A binder for this site has to fit a β-sheet face where greasy side chains lie among histidines, arginines and exposed backbone. The chemical problem is to cover the nonpolar surface without stranding polar groups that would otherwise be hydrogen-bonded to water.

The target is an IS204/IS1001/IS1096/IS1165 transposase zinc-finger domain-containing protein from Bacillales, possibly just one domain of it: MNLSGIEELFTFDENVKVIHTLMESEKLFAVLKICSTHAQCPKCKRLSSSRHSRYARSVDDLPVSGHSVHLTILLQKWYCVNPECKTKIFTERLNWLSASSRKTDRLEKLIRKIGYSNNCLTAEKVCREMHIPISHDAILYRIKKEEPVQSKECPSRRTRGKDLEKNSTCPSPSERR

The starting design is a helical minibinder of 73 residues: QEEIERIEKEYEAFEEALEGNPGPFNPSTRRVIRRFLRMVRRSPNPENKKKFMKLLKALMEMFREDAEEEEEQ

Nothing here is measured at the bench: structures and binding changes alike are computed. At the outset, the binder's helix 2 lies along the target's Ala56, Ser58 and Thr72, while helix 3 runs from the target's Leu22 to its Arg54. Each step mutates the binder and is compared with the baseline, the best design so far.

We begin with P24V, R35E and A58S, which together are predicted to strengthen binding. In helix 2, Arg35 hydrogen-bonds to the target's Ser58; Glu35 keeps that bond and also engages the target's His70, a reasonable partner for a carboxylate. The binder's positions 24 and 58 make no steady contact before or after. Glu35 is the visible explanation, though not an isolated one, and all three mutations enter the baseline.

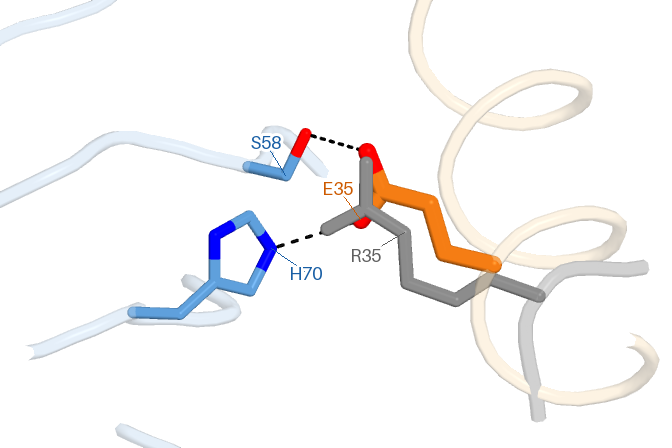
R35E beside the target's Ser58 and His70, with the old side chain gray, the new one orange and target residues blue. Each close-up shows one of several predicted models, with close polar atoms joined by dashes; the discussion ignores those that don't recur across predictions.

Next come E35P and F36M, and computed binding goes down. Pro35 gives up the bonds to the target's Ser58 and His70, and Met36 only grazes the target's Thr72, where Phe36 packed. The binder's Ser28 and Thr29 also lose hydrogen bonds to the target's Ala56. Proline has no amide hydrogen, so it may distort helix 2. The baseline stands.

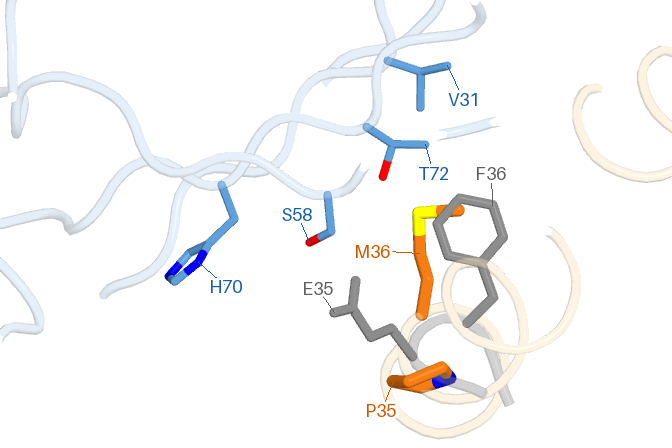
E35P and F36M near the target's Val31, Ser58, His70 and Thr72.

With E35F, L55I and E61Q, the modelled interface improves. Phe35 trades hydrogen bonds for packing against the target's Phe29 and His70, rings that offer it flat surfaces. Ile55 rests on the target's His20 as leucine did, and position 61 stays out of contact. Along helix 3, Ser58 now hydrogen-bonds to that same histidine, and Met62 leaves the target's Arg54 for its Ile19 and Lys33. The gain may lie in either helix, and all three mutations are kept.

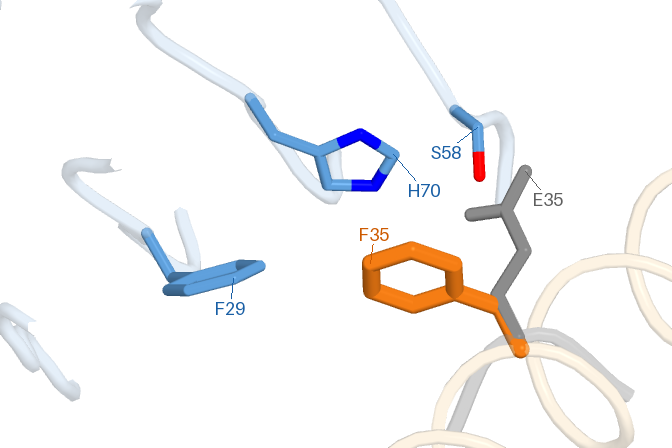
E35F with the target's Phe29, Ser58 and His70.

R31E with F35L leaves computed binding about the same. Glu31 turns a like-charge encounter with the target's Arg102 into a salt bridge, while Leu35 holds the target's His70 but loses its Phe29. The effects may cancel, or both may be small. Neither mutation is adopted.

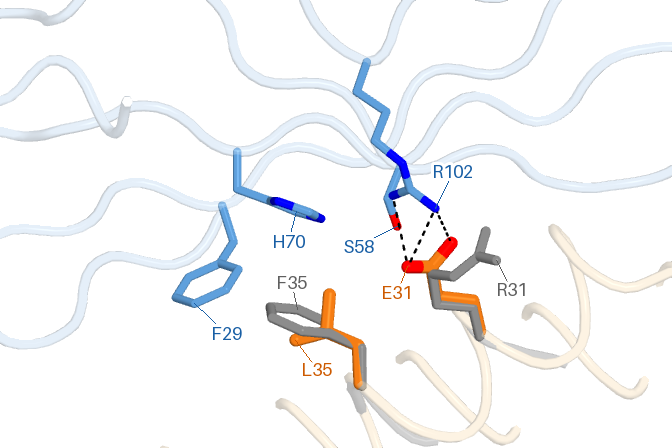
R31E and F35L among the target's Phe29, Ser58, His70 and Arg102.

The next step, I7A, P44K and F52I, makes no appreciable predicted difference. The binder's position 7 has no steady contact, and its loop position 44 only brushes the target's Glu24 with either residue. Ile52 keeps the target's Leu22 but, unlike Phe52, misses its Phe29, so a smaller hydrophobe appears tolerable here. The baseline is unchanged.

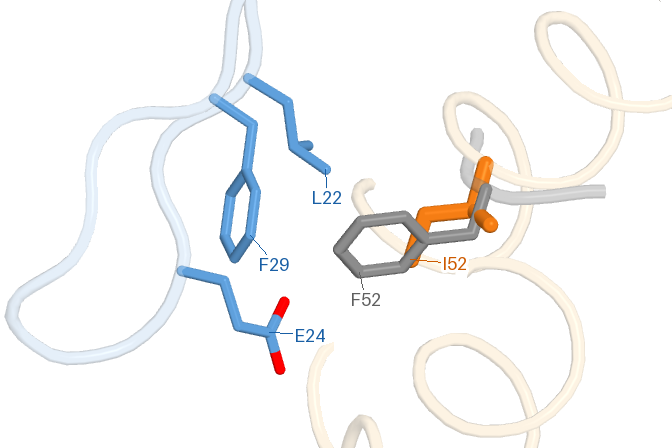
F52I near the target's Leu22, Glu24 and Phe29.

F36W, I55H and E69P are predicted to weaken binding sharply. Trp36 actually adds packing on the target's Phe29 and a hydrogen bond to its Thr72. His55 still meets the target's His20, but the binder's Ser58 loses its bond there, and Pro69 drops a salt bridge to the target's Arg51. Crowding by tryptophan, polarity at 55 or a proline in helix 3 could each contribute. The set is discarded.

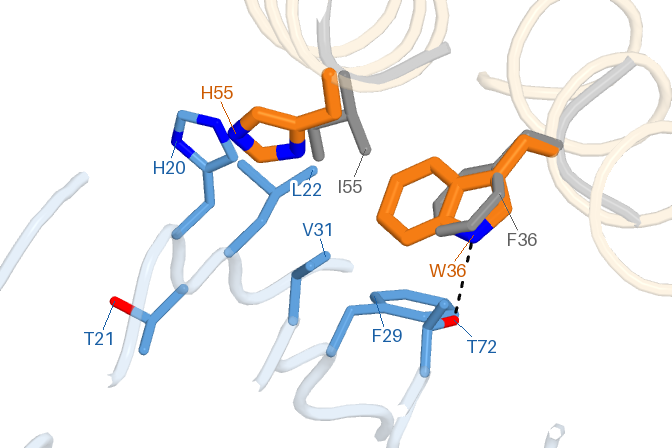
F36W and I55H with the target's His20, Thr21, Leu22, Phe29, Val31 and Thr72.

Now take G23E and M62I: computed binding goes up. The binder's loop position 23 makes no steady contact either way. Ile62 keeps methionine's packing on the target's Lys33 and Leu74 while releasing its Ile19, and the binder's Asp66 gains a salt bridge to the target's Arg54. A less flexible hydrophobe may seat helix 3 better, although replacing glycine could also stiffen the loop. Both mutations join the baseline.

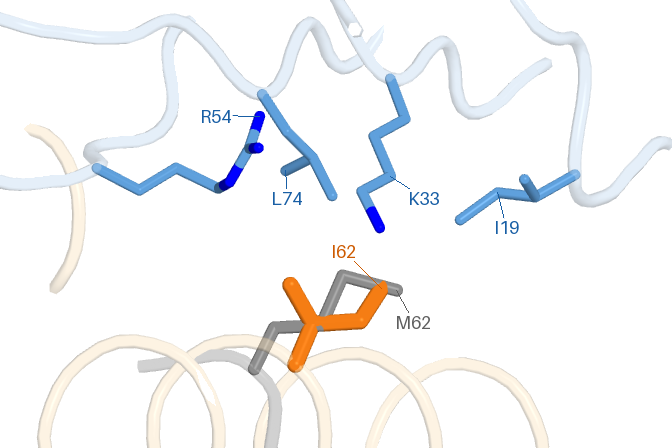
M62I among the target's Ile19, Lys33, Arg54 and Leu74.

After F35G, D66S and E69L, the modelled interface is about as good as before. Yet Gly35 abandons the target's Phe29 and His70, Ser66 loses salt bridges to its Arg51 and Arg54, and Leu69 hardly reaches that Arg51. The contacts do not explain such tolerance, which suggests that none of these side chains is indispensable. The baseline keeps Phe35 and both acids.

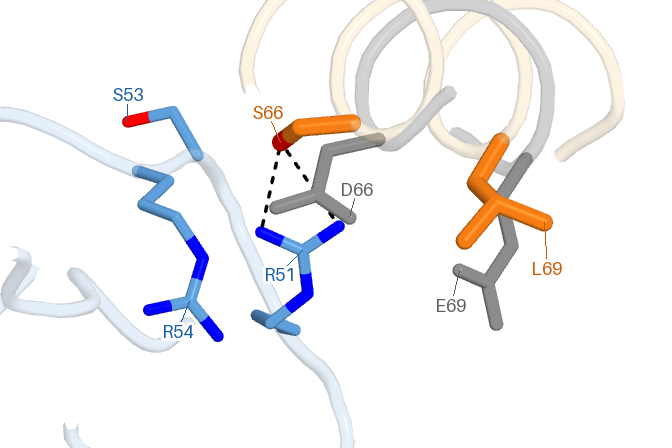
D66S and E69L beside the target's Arg51, Ser53 and Arg54.

When K51Q, L59Q and I62V are combined, computed binding falls steeply. No reliable bound arrangement emerges, so we can reason only from the old contacts along helix 3: Lys51 on the target's Leu22, Leu59 on its Leu74, and Ile62 on its Lys33 and Leu74. A polar amide at 59 and a shorter side chain at 62 plausibly leave Leu74 poorly covered. None is carried forward.

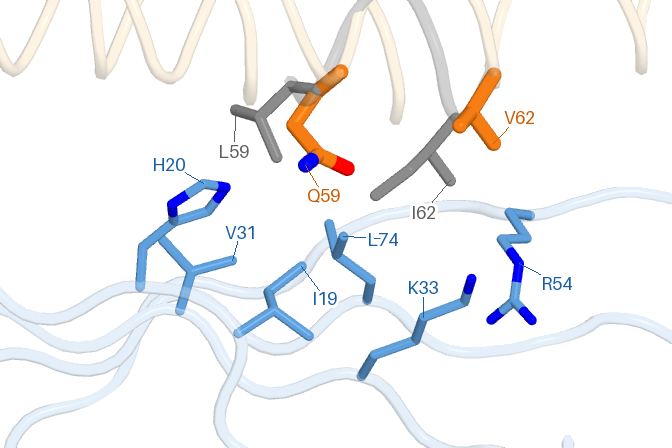
L59Q and I62V with the target's Ile19, His20, Val31, Lys33, Arg54 and Leu74.

V32P plus F35W makes the modelled interface deteriorate markedly. Trp35 packs on the same target rings as Phe35. Pro32 retains the target's Ala56 but loses its Arg57, and the hydrogen bonds from the binder's Ser28 and Thr29 to the Ala56 backbone vanish. Proline again may disturb helix 2, though tryptophan's bulk cannot be excluded. The pair is dropped.

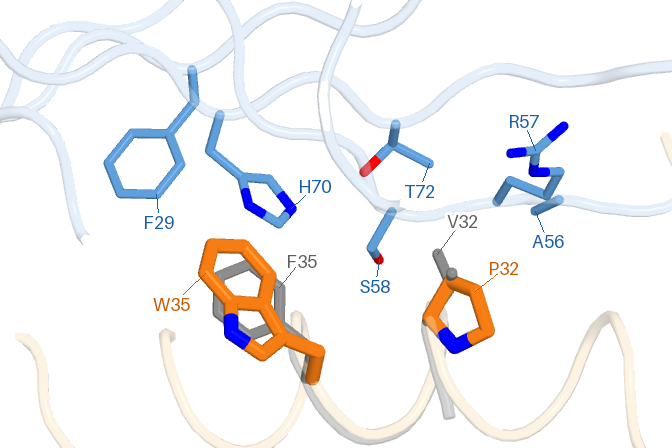
V32P and F35W near the target's Phe29, Ala56, Arg57, Ser58, His70 and Thr72.

For N26E and E69A, computed binding holds steady. The binder's Asn26, in a loop, scarcely meets the target's Tyr55 and Lys77; Glu26 packs on the first and forms a salt bridge with the second. Ala69 meanwhile gives up the bridge to the target's Arg51. One ion pair replaces another, and water may compete for both. The baseline remains.

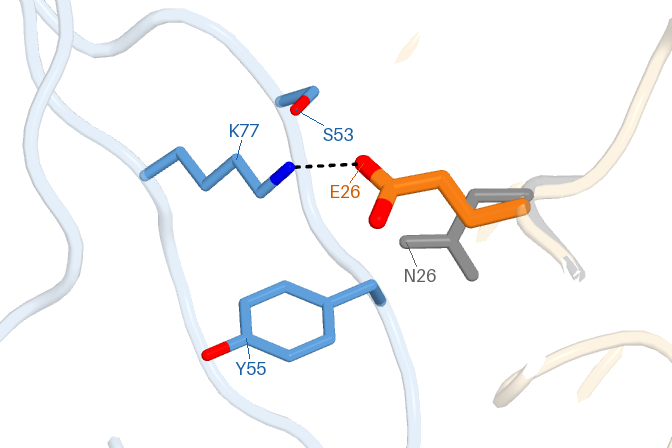
N26E with the target's Ser53, Tyr55 and Lys77.

S28F and M39F together are predicted to weaken binding. Phe39 packs on the target's Phe29 just as methionine did. Phe28, however, has no hydroxyl to replace serine's hydrogen bond to the backbone of the target's Ala56, and makes only glancing contact. That loss is the likelier cause, and neither mutation is retained.

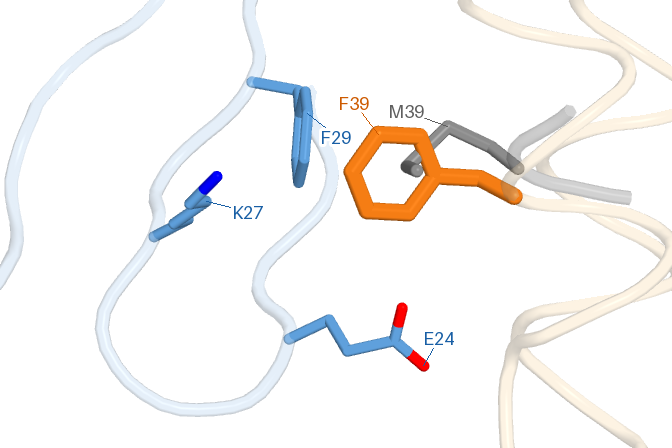
M39F near the target's Glu24, Lys27 and Phe29.

With M39I and E70M, predicted binding is essentially unchanged. Ile39 also covers the target's Phe29. Met70 preserves glutamate's packing on the target's Arg51, His52 and Ser53 without the salt bridge to Arg51, suggesting that this charge is optional. The baseline does not move.

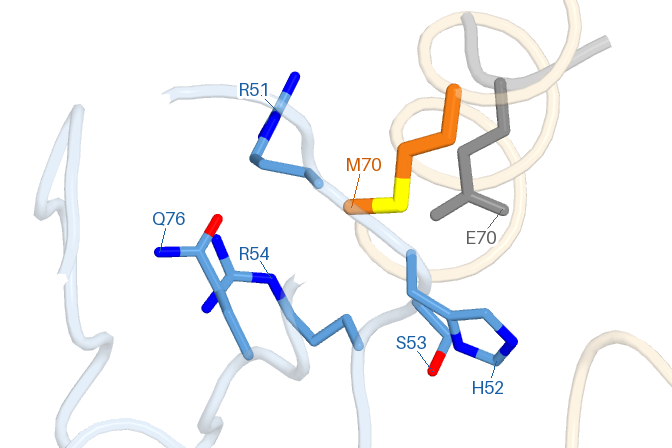
E70M beside the target's Arg51, His52, Ser53, Arg54 and Gln76.

Consider S28A, K51R and I62E, for which computed binding goes down. Ala28 cannot make serine's bond to the target's Ala56. The binder's Arg51 stays on the target's Leu22 and adds a hydrogen bond to its Thr21 backbone. Glu62 gains a salt bridge to the target's Lys33 but also lies against its Leu74, where shedding water is probably costly for a charge. All three are set aside.

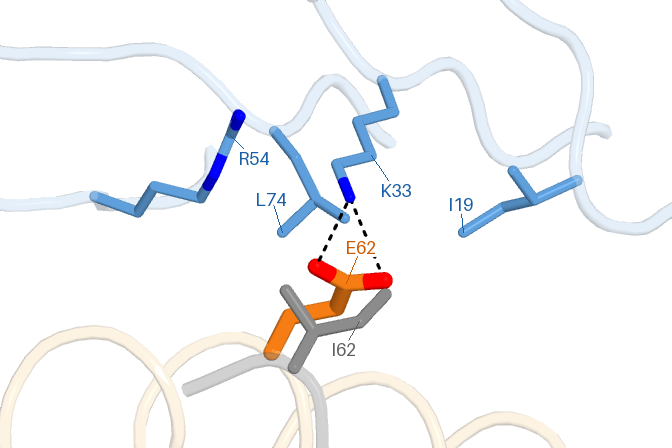
I62E with the target's Ile19, Lys33, Arg54 and Leu74.

N48H, I55S and E69D bring a large drop in computed binding. The binder's Asn48 hydrogen-bonds to the target's Met23 backbone and Glu24, whereas His48 merely skims them. Ser55 keeps the target's His20 but loses its Val31. Asp69 preserves the bridge to the target's Arg51, so suspicion falls on positions 48 and 55. The baseline is retained.

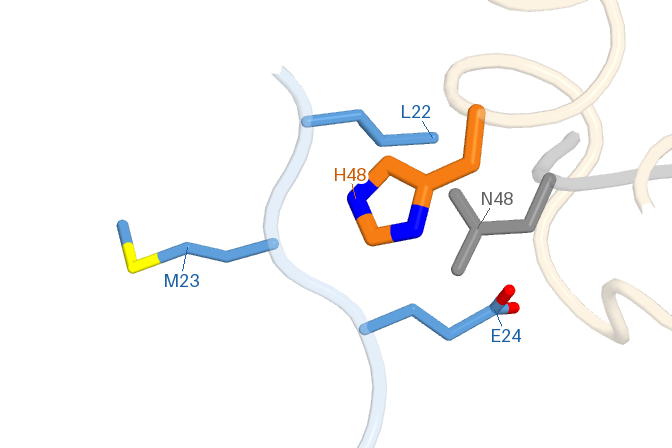
N48H near the target's Leu22, Met23 and Glu24.

Under F52I and I62E, the modelled interface deteriorates. Ile52 again loses the target's Phe29, and Glu62 again pairs with its Lys33 while lying on its Leu74. Since F52I was tolerated in an earlier combination, the glutamate is the stronger suspect. Neither mutation is kept.

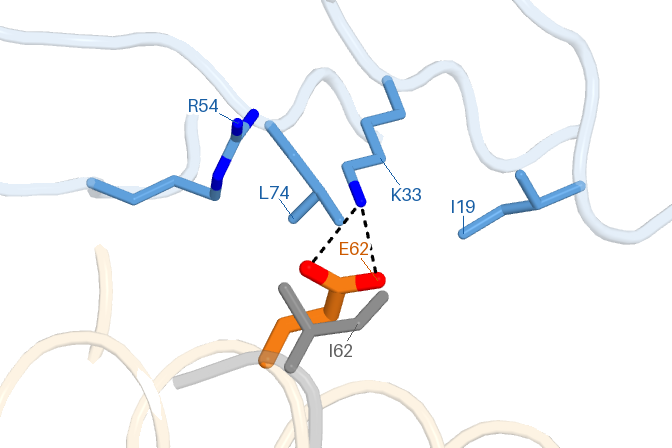
I62E, here paired with F52I, among the target's Ile19, Lys33, Arg54 and Leu74.

The best design carries G23E, P24V, R35F, L55I, A58S, E61Q and M62I. It is predicted to bind far better than the start, with a confidently modelled interface: QEEIERIEKEYEAFEEALEGNPEVFNPSTRRVIRFFLRMVRRSPNPENKKKFMKILKSLMQIFREDAEEEEEQ

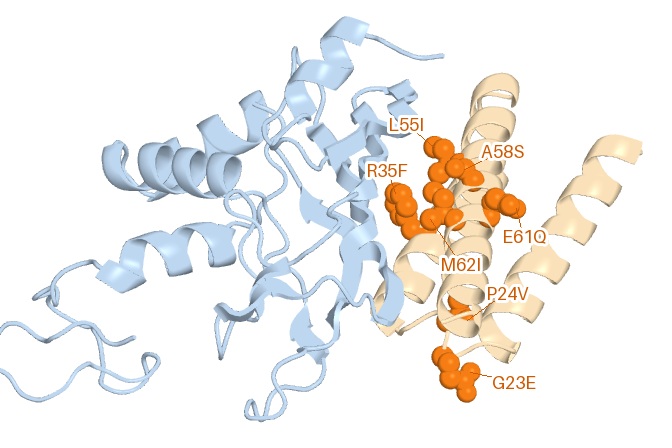
The final complex, with the target pale blue, the binder pale orange and side chains that differ from the start as orange spheres.

What does this target want? Most mutations came in groups, so assignments remain inferences. The predictions favor hydrophobes along the binder's helix 3: Ile55 over the target's His20 and Val31, and Leu59 and Ile62 over its Leu74. On helix 2 they favor keeping Val32 against the target's Ala56 and Arg57, and Phe36 against its Thr72. They also favor small hydrogen-bonding residues: the binder's Ser28 and Thr29 at the target's Ala56 backbone, Asn48 at its Met23 and Glu24, and Ser58 at its His20.

The binder's positions 39 and 52 accept other hydrophobes, position 35 tolerates even glycine, and the acids at 66, 69 and 70 appear replaceable. The predictions argue against proline in the binding helices, loss of the Ser28 hydroxyl, and polar or charged residues at 55, 59 or 62, even when a salt bridge is on offer.